# Designing a minibinder against a HEPN domain

A glutamine juts from a helix on our target, a HEPN domain-containing protein. Its amide tip can form hydrogen bonds, while its stem offers a resting place for greasy side chains.

Target sequence: MTDTAERAIGEAESWLVSAKDKLGMAENDEAAAIVCCSLAIHAIIRANDAISLKFLRVKATRHDDAPAIFSKLLQQGKLGSENRRFIRLLQKAMSDKSGADYGKKAFHYSEAKKYVEDAEEFVAAVKSLVK

Starting binder, 90 residues: SSSDDEEKAELADIKDKLKSLLNNFQRMQEMGVSKEEPEDLGDGMLTDMVKEASSKKLKKYVAKAKKAIMKFLKDPSPANLKEAQDLINQ

Backbone model:
């Protein structure tokens, strides 16, 4: 199926809406906190797919490459230096993806809240970058 | 004991995170990303991992891995990469 930066960012926004909805349950429900983190991580990853599609005309075949690809685009001056702060978010999201998706690690409300806040900032930044 | 099982689970999580981080650094090197980027990222994230580890034993393990990974980042040779990988896989 053909993928585009516009499709990827639209899907990232849908993941983010779901993460925000789940966050409302996460304060008193540990399973909801884990799911919330998983949804936010998917939003981050899908937003980064939009970056790859826009600037490299390819979808990364492995999401493990996301922090390195983002770093290279920053170095090339394509993303604006203010977006350097997201490299750590991408690396953290890649490191947490398996634990969140498979329930391998406990995630608490504070982590879920932070992930939703960071995902919202990242998705907004990517929307601006891929226009 | 239950506490031993929890420490084993934490160790496994730490190993996965260290492997993920080292893999990213290798990909940055392959892509020609300047050394300042992985060095800054590594110092920050690995320092936090040492602080967050729940026991002295785990803090010592992460600190050893940090030293080897940072050595690789400052001097990216096959020997330094292997040393970092071996420490993570202990």
């Amino acid at each position: 199926m053909t993928d585009t930066a516009e499709r990827a960012i639209g899907e990232a926004e849908s993941w983010l809406v779901s993460a925000k909805d789940k966050l409302g349950m996460a304060e008193n429900d540990e399973a909801a906190a884990i799911v919330c983190c998983s949804l936010a991580i998917h939003a981050i990853i899908r937003a980064n797919d939009a970056i790859s599609l826009k600037f490299l005309r390819v979808k990364a075949t492995r999401h493990d490459d996301a922090p390195a690809i983002f770093s290279k685009l920053l170095q090339q001056g394509k993303l604006g230096s203010e977006n350097r702060r997201f490299i750590r978010l991408l690396q953290k999201a890649m490191s947490d993806k398996s634990g969140a998706d498979y329930g391998k690690k406990a995630f608490h409300y504070s982590e879920a809240k932070k992930y939703v806040e960071d995902a919202e900032e990242f998705v907004a930044a990517v929307k601006s970058l891929v226009k | 004991s239950s506490s031993d099982d929890e420490e084993k689970a934490e160790l496994a999580d730490i190993k996965d995170k260290l492997k993920s981080l080292l893999n990213n650094f290798q990909r940055m090197q392959e892509m020609g990303v300047s050394k300042e980027e992985p060095e800054d990222l590594g110092d920050g994230m690995l320092t936090d991992m040492v602080k967050e580890a729940s026991s002295k034993k785990l803090k010592k393990y992460v600190a050893k891995a940090k030293k080897a990974i940072m050595k690789f980042l400052k001097d990216p040779s096959p020997a330094n990469l292997k040393e970092a990988q071996d420490l993570i896989n202990q």

That glutamine is target Q91, and binder helices 1 and 2 both reach it. The loop between them lies by target K72 and Q75, and helix 2 also faces target R84 and R88.

Every structure and binding change here is a computational prediction, not a laboratory observation. Each candidate is made from the best binder so far, called the template, and compared with it. Residues belong to the binder unless marked as the target's.

## Helix 1 and the loops

We begin with N24M plus V33I: predicted binding goes up. N24 hydrogen-bonds to target Q91 and the backbone of target A68. Methionine gives up those bonds but still rests against target P67 and Q91, while I33, like the valine before it, lies on target S71 and K72.

Some contacts vanish elsewhere, including the R27 salt bridge to target D65. Added nonpolar surface may outweigh the losses, though neither edit can be credited alone. Both enter the template.

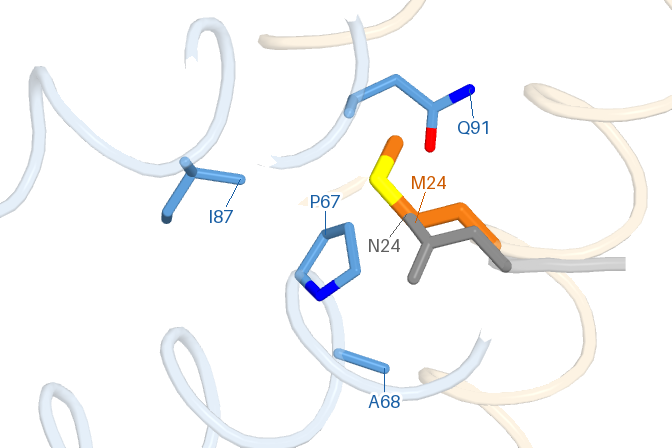
N24M beside target P67, A68, I87 and Q91, with the old side chain gray, the new one orange and target residues blue. Dashes in these pictures mark polar contacts in a single prediction; a bond that most other predictions lack is treated as absent in the text.

Adding S77T should make binding about the same. Neither serine nor threonine keeps in touch with the target from this loop position, and the template stands.

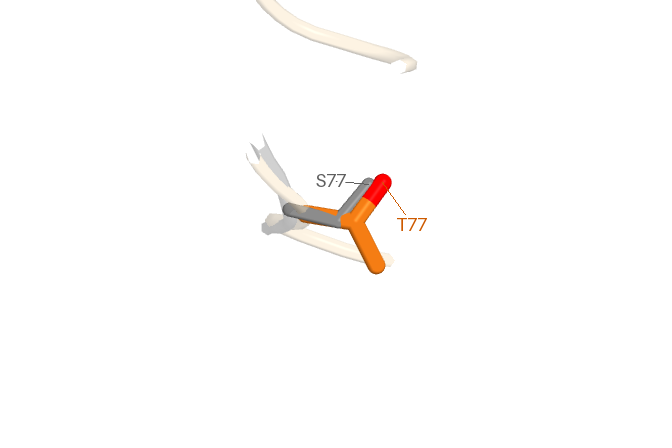
S77T, with no target residue near enough to draw.

Under M31L, modelled binding is essentially unaffected. M31 lies across target A68, I69 and K72. The shorter leucine lets go of target I69 but keeps the rest, including a backbone hydrogen bond to target K72, while R27 slips off target D65. The edit is not carried forward.

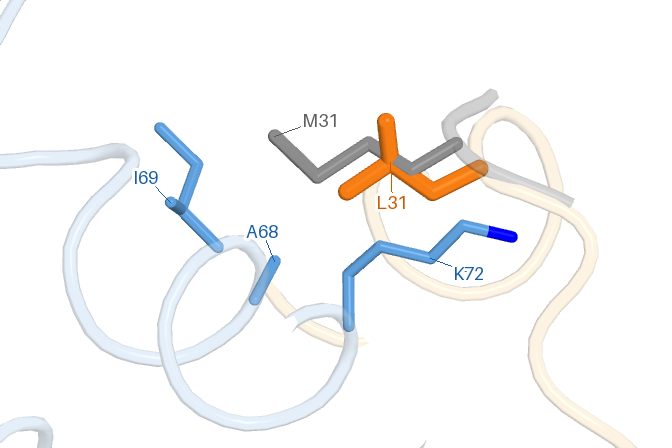
M31L beside target A68, I69 and K72.

## Across both helices

Were the binder to take on D13Y and L41P, the expected result would be a large loss of binding. D13's salt bridge with target K105 disappears, and the binder sits differently, with Y13 against target I34, V35, Y102 and G103. L41 leans on target I87, whereas P41 makes no lasting contact. Proline may disturb helix 2, but either edit could be responsible, and both are dropped.

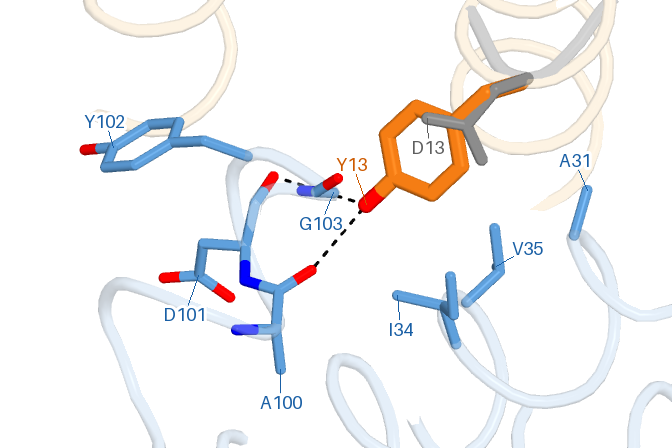
D13Y, with the old binder laid onto the new pose, near target I34, V35, Y102 and G103.

Here is the call for M31I with S34Q: predicted binding is down. I31 loses methionine's contact with target I69, R27 leaves target D65, and Q34 only grazes target Q75, as serine does. M31L loses the same contacts without a penalty, so they don't explain the drop. The template stays.

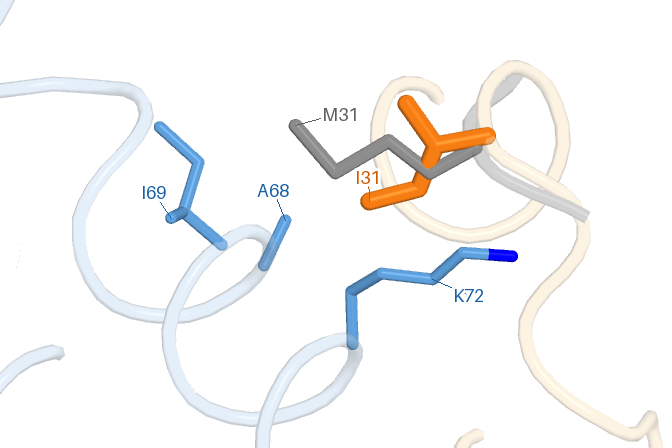
M31I beside target A68, I69 and K72.

The G44E plus S77T variant probably binds about equally, by prediction. Where glycine merely brushes target R88, glutamate forms a salt bridge with target R84. R27 also regains its bridge to target D65, and T77 remains uninvolved. Exposed charge pairs may barely repay the cost of shedding water. Neither edit is kept.

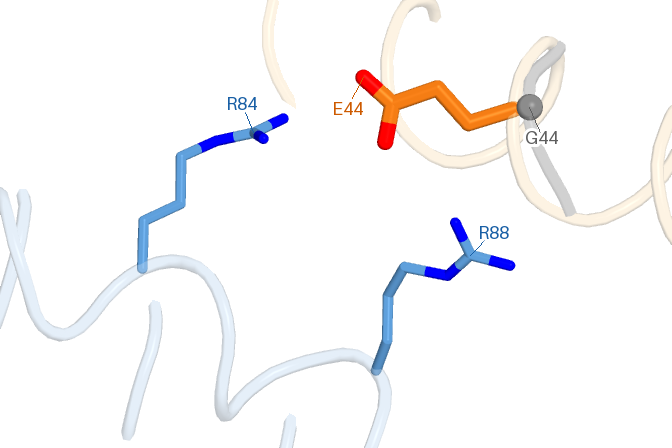
G44E beside target R84 and R88.

A note on L21F with E37N: computed binding falls sharply. In the template, L21 touches target Q91 and E37 pairs with target R84. The candidate cannot be placed reliably, so its contacts are unknown. Crowding by the ring and loss of the charge are both plausible causes, and the pair is discarded.

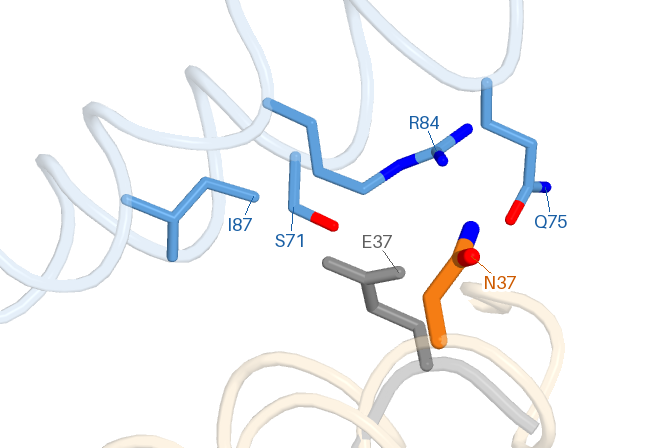
E37N beside target S71, Q75, R84 and I87.

## The polar stretch of helix 1 and the arginine patch

Adding D16N and K17N should make binding tighter, according to the prediction. D16 has no steady partner, and K17 sits near the like charge of target K105. After the edits, N16 hydrogen-bonds to target S95, including its backbone, and N17 bonds to target Q91. R27's bridge to target D65 returns too.

Neutral amides can both donate and accept hydrogen bonds, which seems to suit this polar surface while easing repulsion. Both edits join the template.

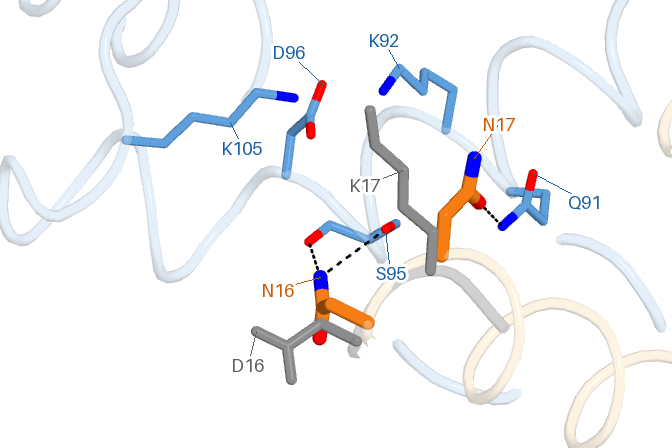
D16N and K17N near target Q91, S95, D96 and K105.

Under N16L and E37R, predicted binding is far worse. No dependable pose emerges, but the old contacts suggest why. Leucine's side chain cannot reproduce N16's bonds to target S95. E37 bonds to target S71 and pairs with target R84, so arginine there would set positive against positive. Neither edit is kept.

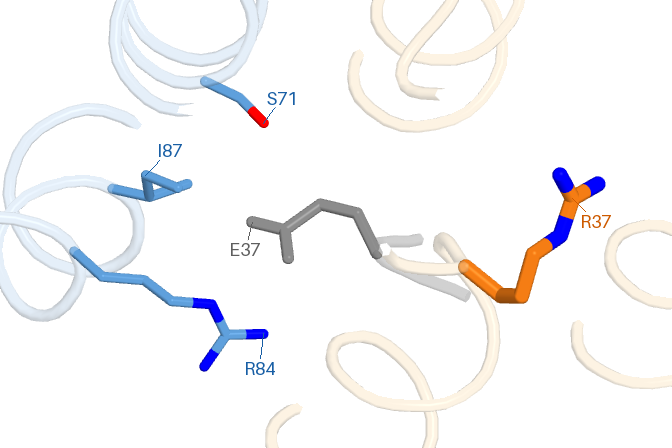
E37R, with the variant laid onto the earlier pose, near target S71, R84 and I87.

With D40R and M45W, the expected result is no real change in binding. D40 hardly reaches target R84, and R40 brings a like charge close to it. W45 keeps methionine's contacts with target R88 and Q91 and adds target I87, but L41 loses that same residue, and R27's salt bridge goes. Gains and losses may cancel, and the template is unchanged.

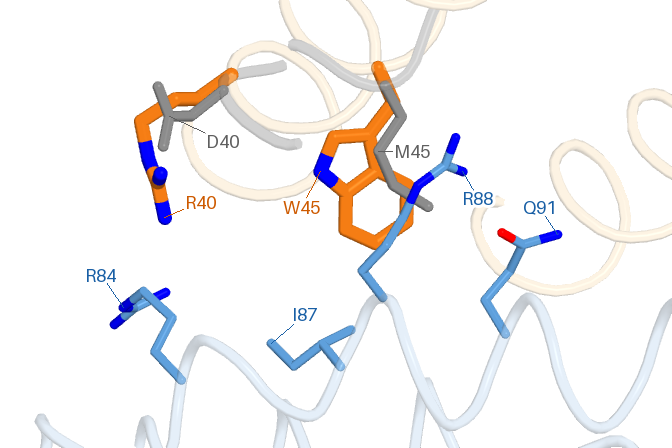
D40R and M45W beside target R84, I87, R88 and Q91.

The call for D13E with N17F: modelled binding is down. The longer glutamate lies against target G103 and K104 instead of pairing with target K105. F17 rests on target Q91 and K92 but forfeits asparagine's hydrogen bond. The new packing seems a poor trade for those polar links, and both edits are set aside.

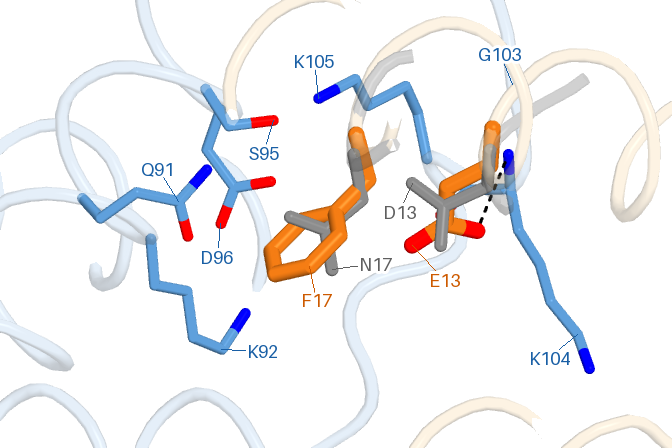
D13E and N17F near target Q91, K92, G103, K104 and K105.

The N16S variant is predicted to bind the target less well. Serine only skims target S95 and G99, without asparagine's hydrogen bonds, and M45 comes off target Q91. This lone edit suggests that position 16 needs reach as well as polarity. N16 stays.

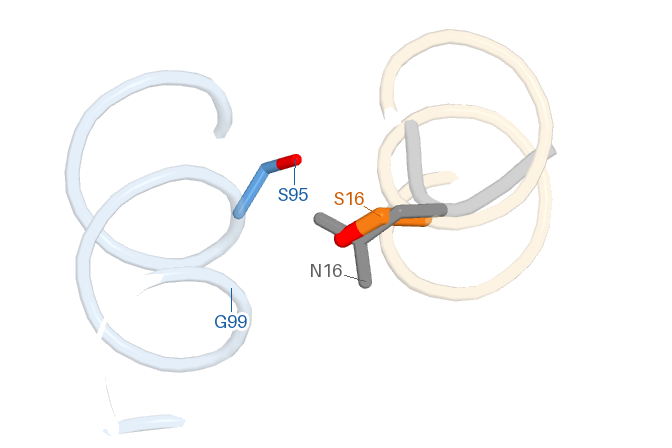
N16S beside target S95 and G99.

## The nonpolar contacts and their flanks

A note on M31L, now in the template carrying N16 and N17: predicted binding goes up. Here methionine packs against target A68 and I69, while leucine covers those and target K72, keeping the backbone hydrogen bond. Earlier, the same edit lost target I69 and made no difference. Perhaps the asparagines seat the helix a little differently, making leucine the better fit. L31 enters the template.

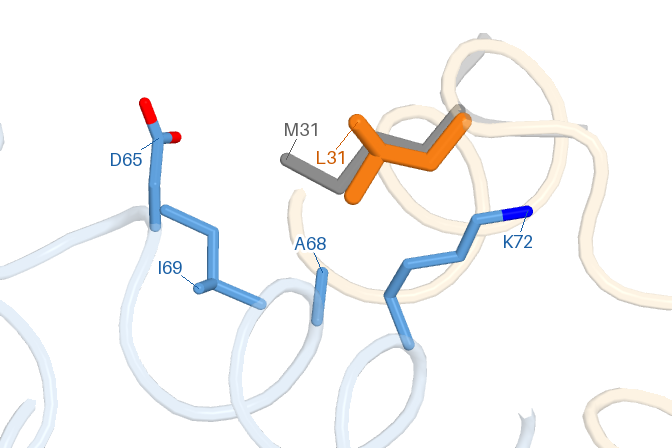
M31L beside target D65, A68, I69 and K72.

Adding L21I and S34P is expected to tighten binding. I21 touches target Q91 just as leucine does, while P34 settles against target Q75, which serine scarcely meets. Proline's ring offers nonpolar surface and may stiffen the loop, although its share cannot be separated from that of I21. Both are carried forward.

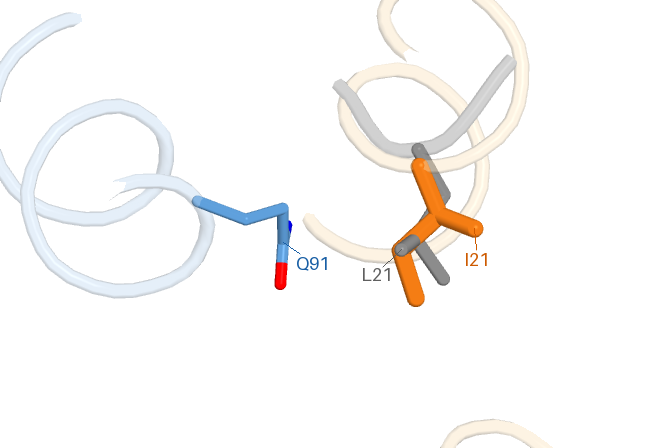
L21I beside target Q91.

Under N16D and D48V, computed binding is far worse. The edits remove the amide that bonds to target S95 and the acid that pairs with target R88. Either loss could matter, and with no trustworthy placement there are no new contacts to inspect. The template keeps N16 and D48.

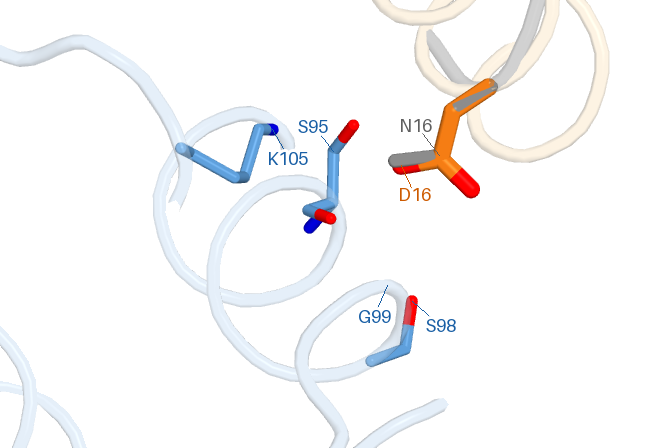
N16D, with the variant laid onto the earlier pose, near target S95, S98, G99 and K105.

Were the binder to take on G44E alone, predicted binding would stay about level. Glycine's faint contact with target R88 again gives way to a salt bridge with target R84, and this time D40 loses its own bridge to that arginine. Both G44E candidates suggest that another acid here adds little, and glycine remains.

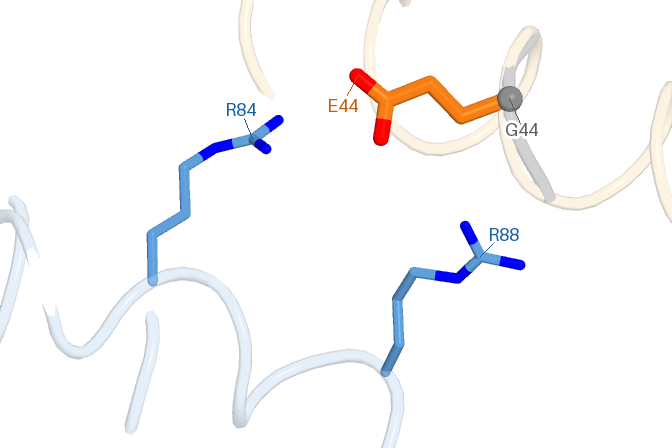
G44E beside target R84 and R88.

## The whole interface

The best design carries D16N, K17N, L21I, N24M, M31L, V33I and S34P. It is predicted to bind far better than the start, with a confidently modelled interface.

Final sequence: SSSDDEEKAELADIKNNLKSILNMFQRMQELGIPKEEPEDLGDGMLTDMVKEASSKKLKKYVAKAKKAIMKFLKDPSPANLKEAQDLINQ

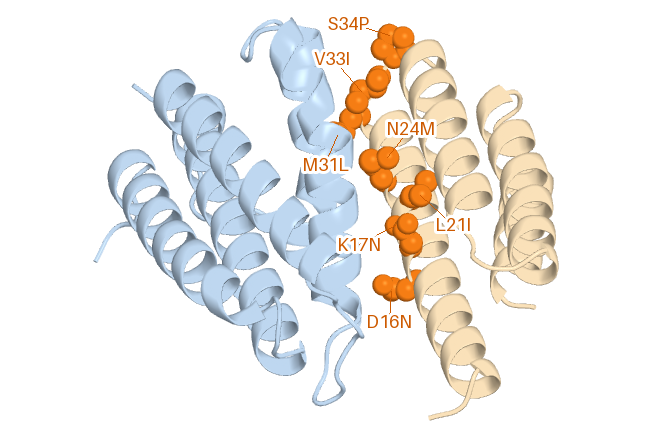
The final complex, with the target pale blue, the binder pale orange and side chains that differ from the start as orange spheres.

Facing target S95 and Q91, the predictions favor neutral hydrogen-bonding side chains: N16, N17 and the untested S20, with the clearest evidence for asparagine at 16. Further along they favor nonpolar ones: I21 and M24 at target Q91, L31 across target A68, I69 and K72, and I33 and P34 along target S71, K72 and Q75. Of those nonpolar edits, only L31 is tested alone.

They also favor keeping the acids that meet the target's positive charges: D13 at target K105, E37 at target R84 and D48 at target R88. Every candidate replacing one fares worse, though always with a second edit aboard. With the same caveat, avoid proline at 41 in helix 2 and phenylalanine at 17 or 21. An extra acid at 44 brings no predicted benefit.